The target is a YwqK family antitoxin from a toxin-antitoxin system of Empedobacter.

Target sequence: MKRKLALILIIILNVISCSETKKEDSQKHVEKDGVLYEANSNEPFTGIDKTYYENGQLKFEAKFQNGKPNGVGKEYFENGVLRFEGNFIDGKAQGEHKVYYENGKLMVVSNLINDKKEGLSKYYLESGELSSEVNYKNNKEDGIVKVYYKNGQLKYESNYKNGQPIAIIREYYENGQLKTE

Starting binder sequence: MSLLEKLKEKKKKAEEIEEEVEELIKEKGVGIRSMMAYKALRSSYQSSDDDDEITLTLPVPDDDIETVPVTFTL

Co-folded model of the target and the binder:
């Protein structure tokens, strides 16, 4: 099971990387060792970097300073719908980050400090219903976690410490009736 | 199996998968743009209608920002 799952992930990543290689990176800016450079230059890029789908729609737009993300970063689906929006400081994710489904509905809103989830994150179903609320500390679940049925009723409330579930506080049936301890 | 035991098992499997993904990212290398997307899209606690599933969002190597949701059955 575990080895089969790892093989599936490796195959998926390799197949995807082979099929959609884009000319934009080779024609405008060149990446070396995690730093974006001006084409035909050893100067790190400062400015707004953009890439495009084959149909001409904007795919990616981000502000760079000295070759690293610094400012707002955005990605779009091929149909032009925003996929994610986030903030970066000196290459690291900072502040509020939002991710969307292709239908334009919110999927995730999280807060980050130096690439690490910190505080409350909210997760939504593609149909728009709140699915879960998770408290993070240093990228690990820490504190209360709430999970909801699709109908909006709380399914269970649990407590996590250092990424591990340590207790179920309350659990409910789909009709909202409390399950006994 | 109690709900707590199910959550512990689900977390353990999710951690194993996340470790393999991080190792793959390290081994293959992932471009700046794909890494920005990955940081925003990291695996999350998204319950399906079936509690036995885990969905992860994976970066695509070689500067492609496309991600793939992968569902695992526990």
């Amino acid at each position: 099971m575990k080895r089969k799952l790892a093989l599936i992930l490796i195959i998926i990543l390799n197949v995807i990387s082979c099929s959609e290689t884009k000319k934009e990176d080779s024609q405008k800016h060149v990446e070396k060792d995690g730093v974006l450079y001006e084409a035909n230059s050893n100067e790190p890029f400062t400015g707004i970097d953009k890439t495009y789908y084959e149909n001409g729609q904007l795919k990616f737009e981000a502000k760079f300073q000295n070759g690293k993300p610094n400012g707002v970063g955005k990605e779009y689906f091929e149909n032009g719908v925003l996929r994610f929006e986030g903030n970066f400081i000196d290459g690291k994710a900072q502040g509020e980050h939002k991710v969307y489904y292709e239908n334009g509905k919110l999927m995730v809103v999280s807060n980050l400090i130096n690439d690490k989830k910190e505080g409350l994150s909210k997760y939504y179903l593609e149909s728009g219903e709140l699915s879960s609320e998770v408290n993070y500390k240093n990228n690990k679940e820490d504190g209360i976690v709430k999970v909801y049925y699709k109908n909006g009723q709380l399914k269970y409330e649990s407590n996590y410490k250092n990424g591990q579930p340590i207790a179920i506080i309350r659990e409910y049936y789909e009709n909202g009736q409390l399950k006994t301890e | 199996m109690s709900l707590l035991e199910k959550l512990k098992e689900k977390k353990k499997k999710a951690e194993e998968i996340e470790e393999e993904v991080e190792e793959l990212i390290k081994e293959k290398g992932v471009g700046i743009r794909s890494m920005m997307a990955y940081k925003a899209l990291r695996s999350s606690y998204q319950s399906s209608d079936d509690d036995d599933e885990i969905t992860l969002t994976l970066p695509v190597p070689d500067d492609d920002i496309e991600t793939v949701p992968v569902t695992f059955t526990l």

All complexes described here are computed models, and the binding outcomes drawn from them are predictions rather than measurements.

## Trial 1: Position 49

Replacing binder aspartate 49 with glutamine is predicted to strengthen the interaction. In the starting design, this loop residue only grazes target Lys150, whereas Gln49 hydrogen-bonds to target Ser131 and Ser132 and rests against Val147. A neutral amide may suit this uncharged patch better than a carboxylate. The variant becomes the parent, the design on which further replacements are made and judged.

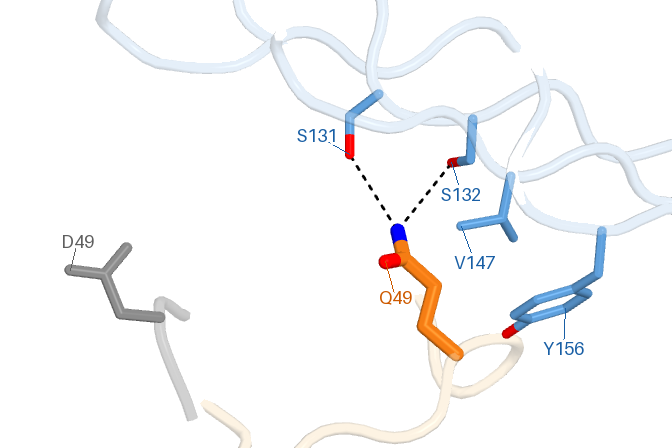
Aspartate 49 to glutamine near target Ser131, Ser132 and Val147, with the old binder overlaid on the new pose, the old side chain gray, the new one orange and target residues blue. The close-ups each come from a single predicted structure, whose polar contacts are dashed; a bond that most other predictions lack is treated as absent in the text.

## Trial 2: Position 64

The binder with aspartate 64 to asparagine matches the parent in predicted binding. Loop residue Asp64 scarcely reaches target Lys28, while Asn64 makes a backbone hydrogen bond with target Lys59. The bond brings no evident advantage, and the parent stays.

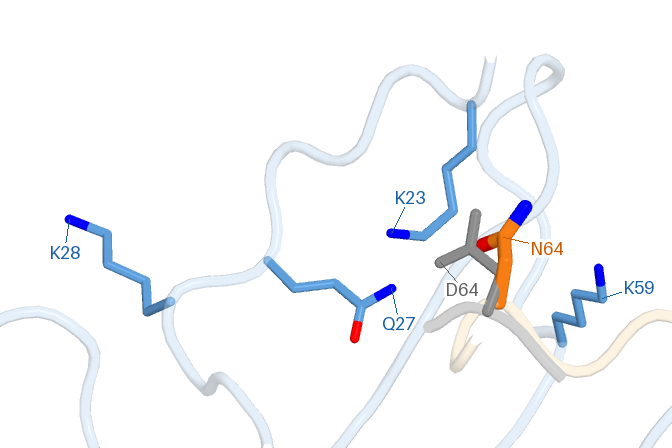
Aspartate 64 to asparagine, with target Lys28 and Lys59.

## Trial 3: Position 36

Against the parent, methionine 36 to arginine loses on predicted binding. From the binder's second helix, Met36 contacts a hydrophobic patch of target Phe60, Ala62, Phe64, Pro69 and Phe88. Arg36 retains only Pro69 and Phe88, probably because its charged end is poorly accommodated among nonpolar groups. Methionine is kept.

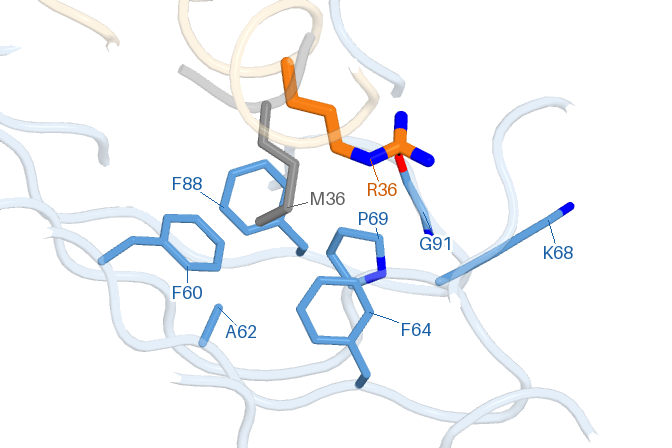
Methionine 36 to arginine, with target Phe60, Phe64, Pro69 and Phe88.

## Trial 4: Positions 7 and 68

Leucine 7 to alanine and valine 68 to isoleucine are together expected to make a looser binder than the parent. In the first helix, the shorter Ala7 keeps target Pro165 but loses Tyr156. In the second strand, Ile68 gives up valine's contact with target Ile16. The pose also shifts, and the pair is dropped without either replacement being isolated as the cause.

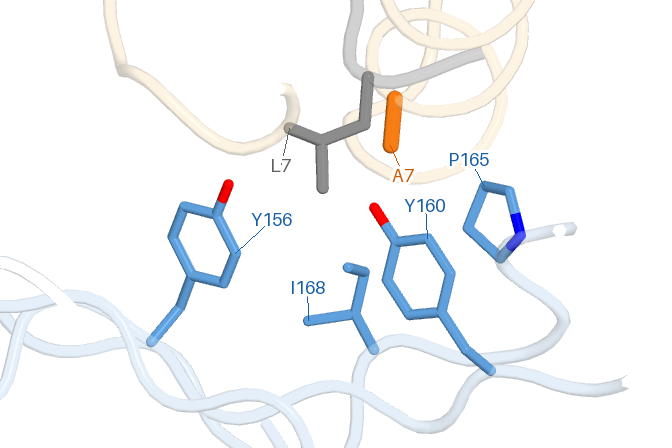
Leucine 7 to alanine, with target Tyr156 and Pro165.

## Trial 5: Position 40

Alanine 40 to lysine is a large predicted regression from the parent. Ala40, in the second helix, lies against target Phe84. Lys40 keeps that contact, reaches target Val99 and forms a salt bridge with Glu75, but it also approaches the positive Arg83, and the binder moves. Repulsion and the cost of burying a charge may outweigh the salt bridge. Alanine stays.

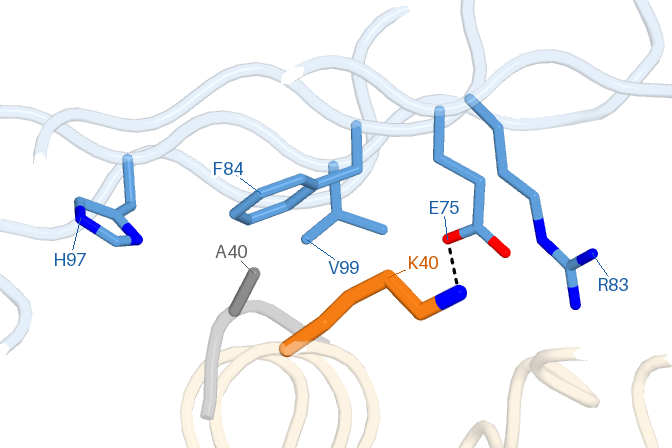
Alanine 40 to lysine, with target Glu75, Arg83 and Phe84.

## Trial 6: Position 70

The binder bearing valine 70 to phenylalanine is predicted to hold the target as well as the parent does. Val70, in the second strand, touches target Ile12, whereas the larger ring finds no stable partner. That contact therefore appears dispensable, and the parent is unchanged.

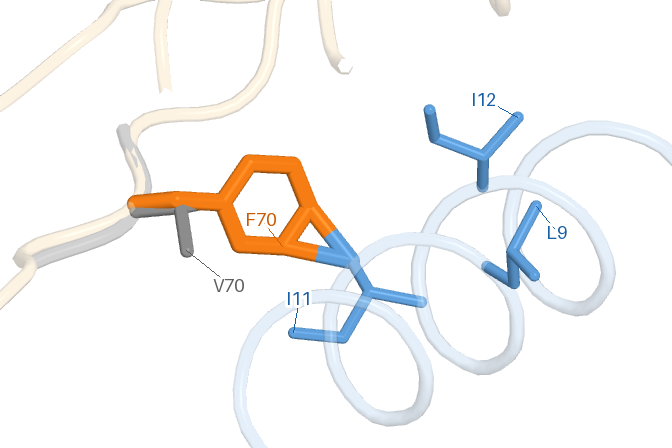
Valine 70 to phenylalanine, with target Leu9, Ile11 and Ile12.

## Trial 7: Positions 3 and 36

In the variant with leucine 3 to methionine and methionine 36 to leucine, the modelled binding strength is preserved. Met3, in the first helix, keeps target Tyr156 and Ile168 but loses Glu171. Leu36 exchanges target Ala62 and Phe64 for Phe84 while holding Phe60, Pro69 and Phe88. Both positions remain hydrophobic, which plausibly explains the tie. The parent stands.

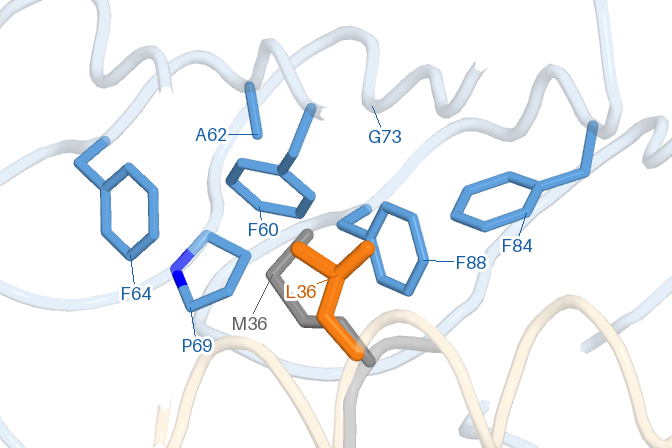
Methionine 36 to leucine, with target Phe60, Pro69, Phe84 and Phe88.

## Trial 8: Positions 3 and 61

The binder with leucine 3 to phenylalanine and proline 61 to valine is predicted to match the parent. Phe3 meets the same target residues as leucine, namely Tyr156, Ile168 and Glu171, suggesting room for a larger group. In the binder's loop, Pro61 rests on target Ser17, which Val61 only brushes. Neither replacement is kept.

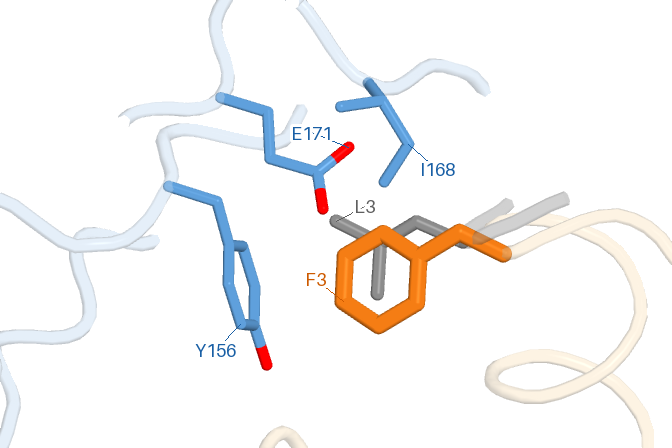
Leucine 3 to phenylalanine, with target Tyr156, Ile168 and Glu171.

## Trial 9: Position 50

Against the parent, aspartate 50 to isoleucine ties on predicted binding. A glancing loop contact with target Tyr156 becomes a backbone hydrogen bond, and binder Ser48 moves its own backbone bond from target Tyr160 to Tyr156. The loop seems to rearrange without net benefit, so aspartate remains.

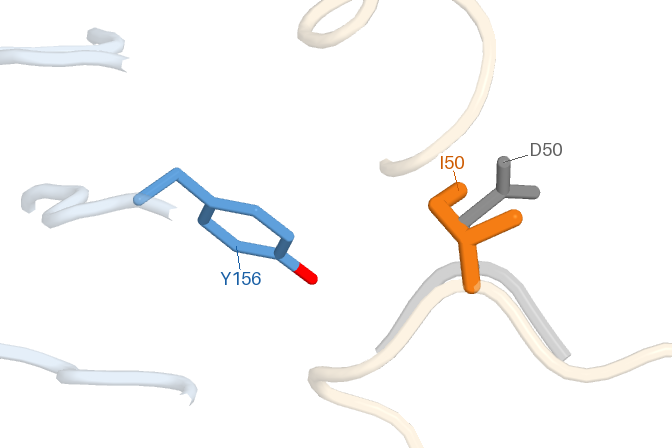
Aspartate 50 to isoleucine, with target Tyr156.

## Trial 10: Positions 36 and 58

Methionine 36 to asparagine with leucine 58 to methionine is expected to loosen binding. The short, polar Asn36 retains only Phe88 of the target's hydrophobic patch, and the pose changes. Binder position 58, in the first strand, has no persistent contact before or after. This points to position 36 without proving it responsible, and both replacements are discarded.

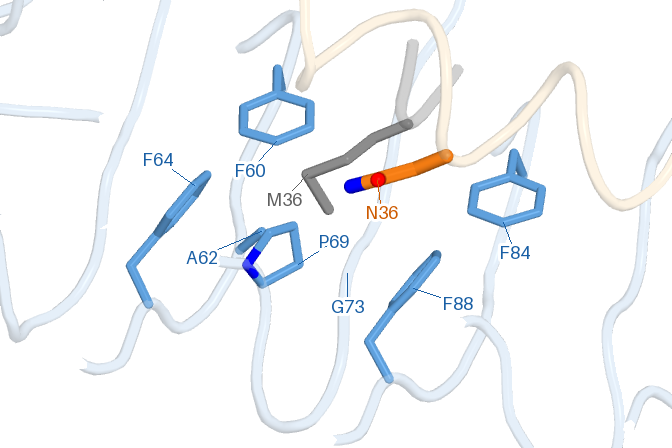
Methionine 36 to asparagine, with target Phe60, Pro69 and Phe88.

## Trial 11: Position 4

Leucine 4 to glutamate brings essentially no change in predicted binding. Leu4, in the first helix, lies along target Pro165 through Ile168, while Glu4 touches only Ile168. The contacts do not clearly explain why this loss is tolerated. Leucine is retained.

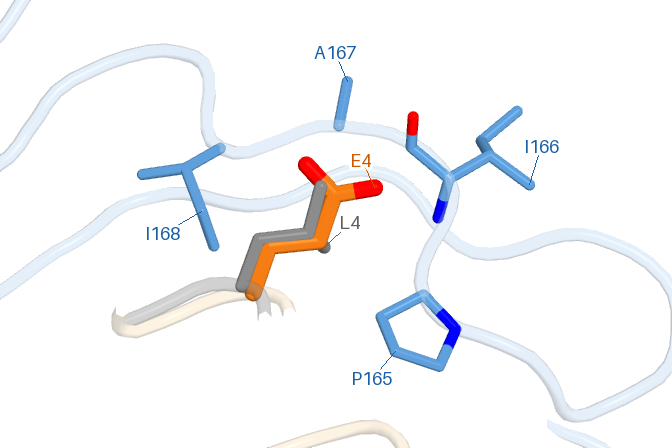
Leucine 4 to glutamate, with target Pro165 through Ile168.

## Trial 12: Position 58

The binder bearing leucine 58 to asparagine is predicted to bind as well as the parent. Leu58 has no lasting target contact, and Asn58 merely skims target Ser131 and Ser132. The binder repositions, with gains around its Ile32 perhaps offsetting losses elsewhere. The replacement is not adopted.

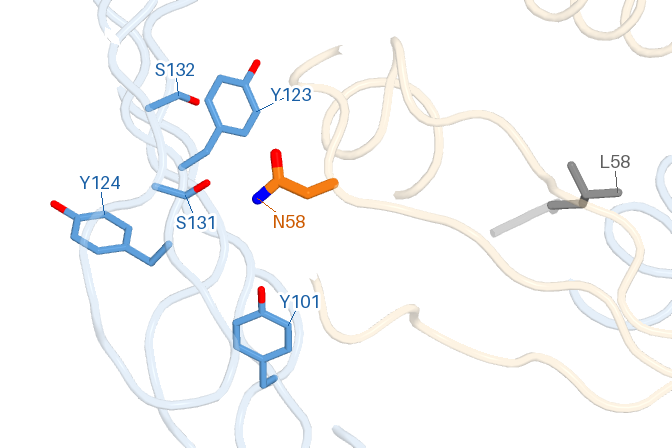
Leucine 58 to asparagine near target Ser131 and Ser132, with the old binder overlaid on the new pose.

## Trial 13: Positions 11 and 36

In the variant with lysine 11 to leucine and methionine 36 to tyrosine, the predicted interaction is greatly weakened. Leu11, in the first helix, cannot form lysine's salt bridge with target Glu141. Tyr36 keeps only target Pro69 and Phe88, perhaps because its rigid, hydroxyl-bearing ring fits the patch poorly. The two effects cannot be separated, and the pair is rejected.

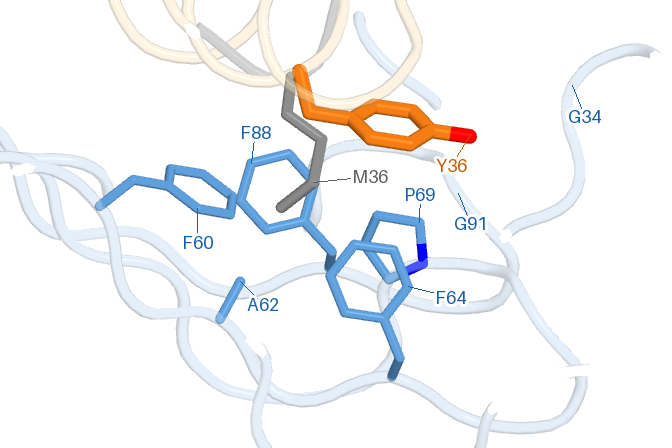
Methionine 36 to tyrosine, with target Phe60, Pro69 and Phe88.

## Trial 14: Position 67

The binder with threonine 67 to glutamate equals the parent in computed binding. On the second strand, a hydrogen bond to target Arg83 becomes a salt bridge. However, the new carboxylate lies near target Glu75, and binder Glu66 loses its salt bridge with target Lys59. These effects may cancel, and threonine stays.

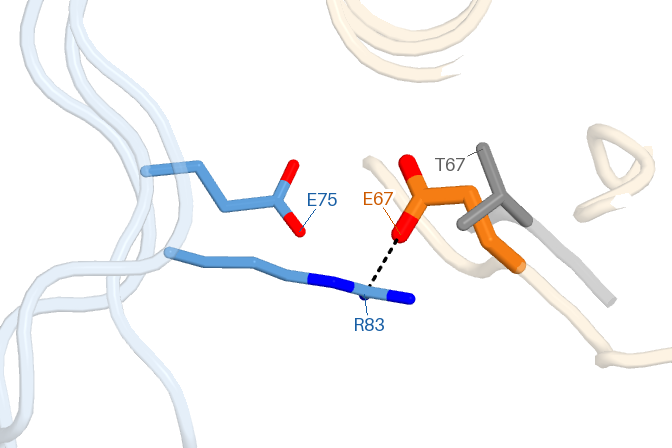
Threonine 67 to glutamate, with target Glu75 and Arg83.

## Trial 15: Positions 17 and 49

Against the parent, isoleucine 17 to phenylalanine with glutamine 49 to serine is a predicted tie. Phe17, in the first helix, loses contact with target Leu5, and Ser49 loses glutamine's contacts with target Ser131, Ser132 and Val147. The gain in trial 1 may thus owe more to removing aspartate than to glutamine's hydrogen bonds. The parent is retained.

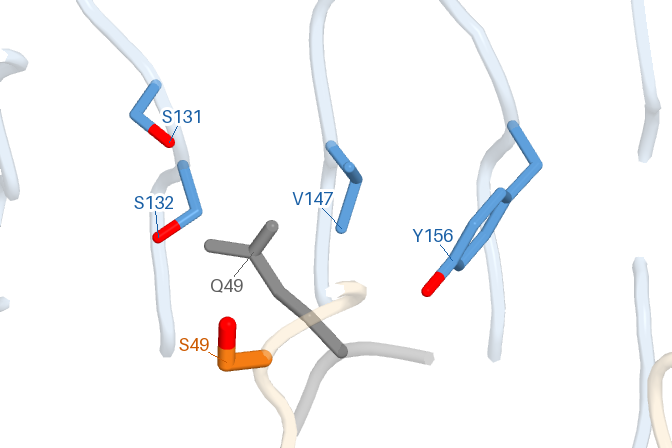
Glutamine 49 to serine, with target Ser131, Ser132 and Val147.

## Trial 16: Position 39

Lysine 39 to proline is expected to make binding neither tighter nor looser. Lys39, in the second helix, bonds to the backbone of target Gly91 and pairs with Asp115. Pro39 instead nestles against target Ala93, Leu112 and Asp115 in an altered pose. Proline usually strains a helix, but new backbone bonds to target Lys117 may compensate. Lysine is kept.

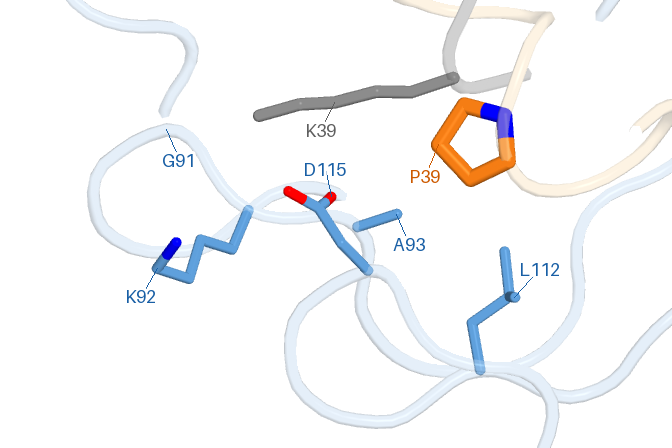
Lysine 39 to proline, with target Gly91, Ala93, Leu112 and Asp115.

## Trial 17: Positions 40 and 49

Alanine 40 to isoleucine with glutamine 49 to histidine leaves predicted binding about unchanged. Ile40 keeps target Phe84 and adds Phe88 and His97, while His49 loses the hydrogen bonds to target Ser131 and Ser132. Opposing effects could be hidden here, but the tie suggests that lysine's penalty at position 40 reflects charge more than bulk. Neither replacement is carried forward.

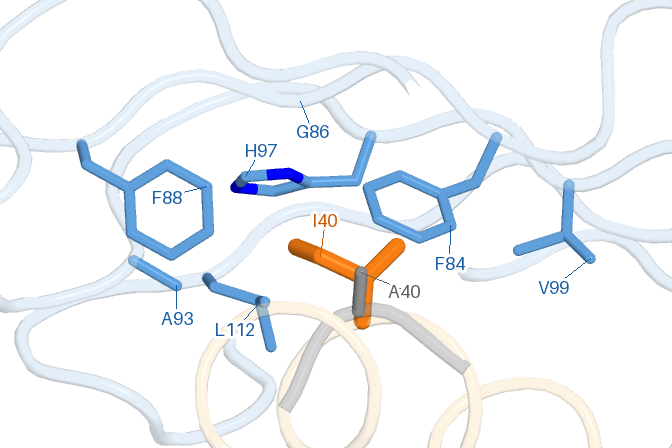
Alanine 40 to isoleucine, with target Phe84, Phe88 and His97.

## Trial 18: Positions 36 and 65

The binder bearing methionine 36 to leucine and isoleucine 65 to asparagine is predicted to hold the target better than the parent does. Leu36 again trades target Ala62 and Phe64 for Phe84. Loop residue Ile65 touches only target Phe60, whereas Asn65 hydrogen-bonds to target Thr51 and makes a backbone bond with Lys59. Because Leu36 is part of a tie in trial 7, Asn65 may be the larger contributor, although neither is tested alone. Both are kept.

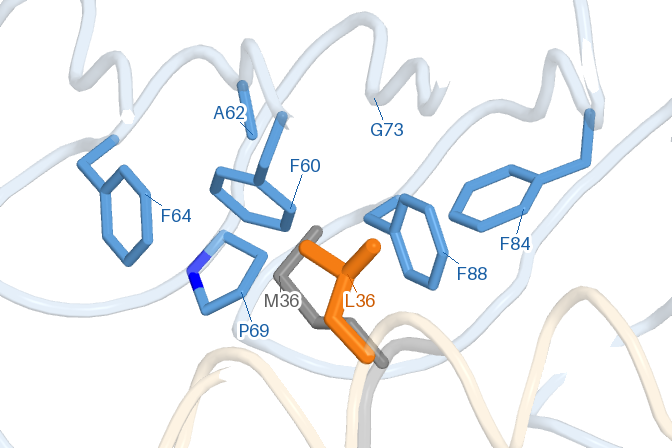
Methionine 36 to leucine, with target Phe60, Phe64, Phe84 and Phe88.

## The resulting design

The best design combines methionine 36 to leucine, aspartate 49 to glutamine and isoleucine 65 to asparagine, and its predicted binding is far better than that of the starting binder.

Final binder sequence: MSLLEKLKEKKKKAEEIEEEVEELIKEKGVGIRSMLAYKALRSSYQSSQDDDEITLTLPVPDDDNETVPVTFTL

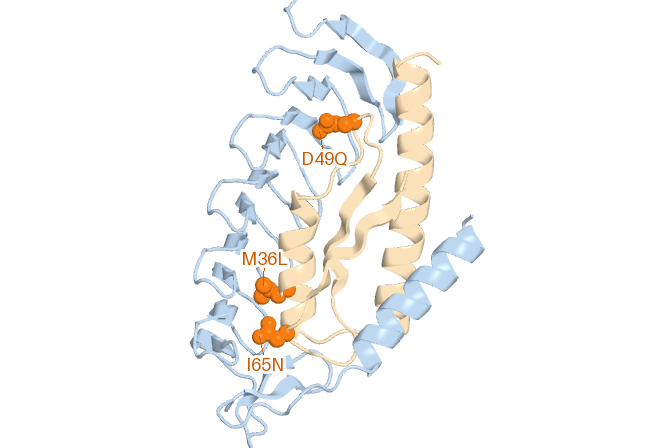
The final complex, with the target pale blue, the binder pale orange and the replaced side chains as orange spheres.

The predictions favor a second helix that presents nonpolar side chains to target Phe60, Pro69, Phe84 and Phe88: leucine or methionine at binder position 36, and alanine or possibly isoleucine at 40. In the binder's loops they favor neutral polar residues, with glutamine at 49 near target Ser132 and asparagine at 65 near target Thr51. In its first helix they support keeping Leu7 against target Tyr156 and Lys11 paired with target Glu141, although that evidence comes from double replacements.

Binder positions 3, 4, 39, 50, 64, 67 and 70 tolerate the replacements tried without predicted gain. The models argue against arginine at 36, lysine at 40 and aspartate at 49, and, less certainly, against asparagine or tyrosine at 36. Above all, they favor keeping charge out of the target's aromatic patch.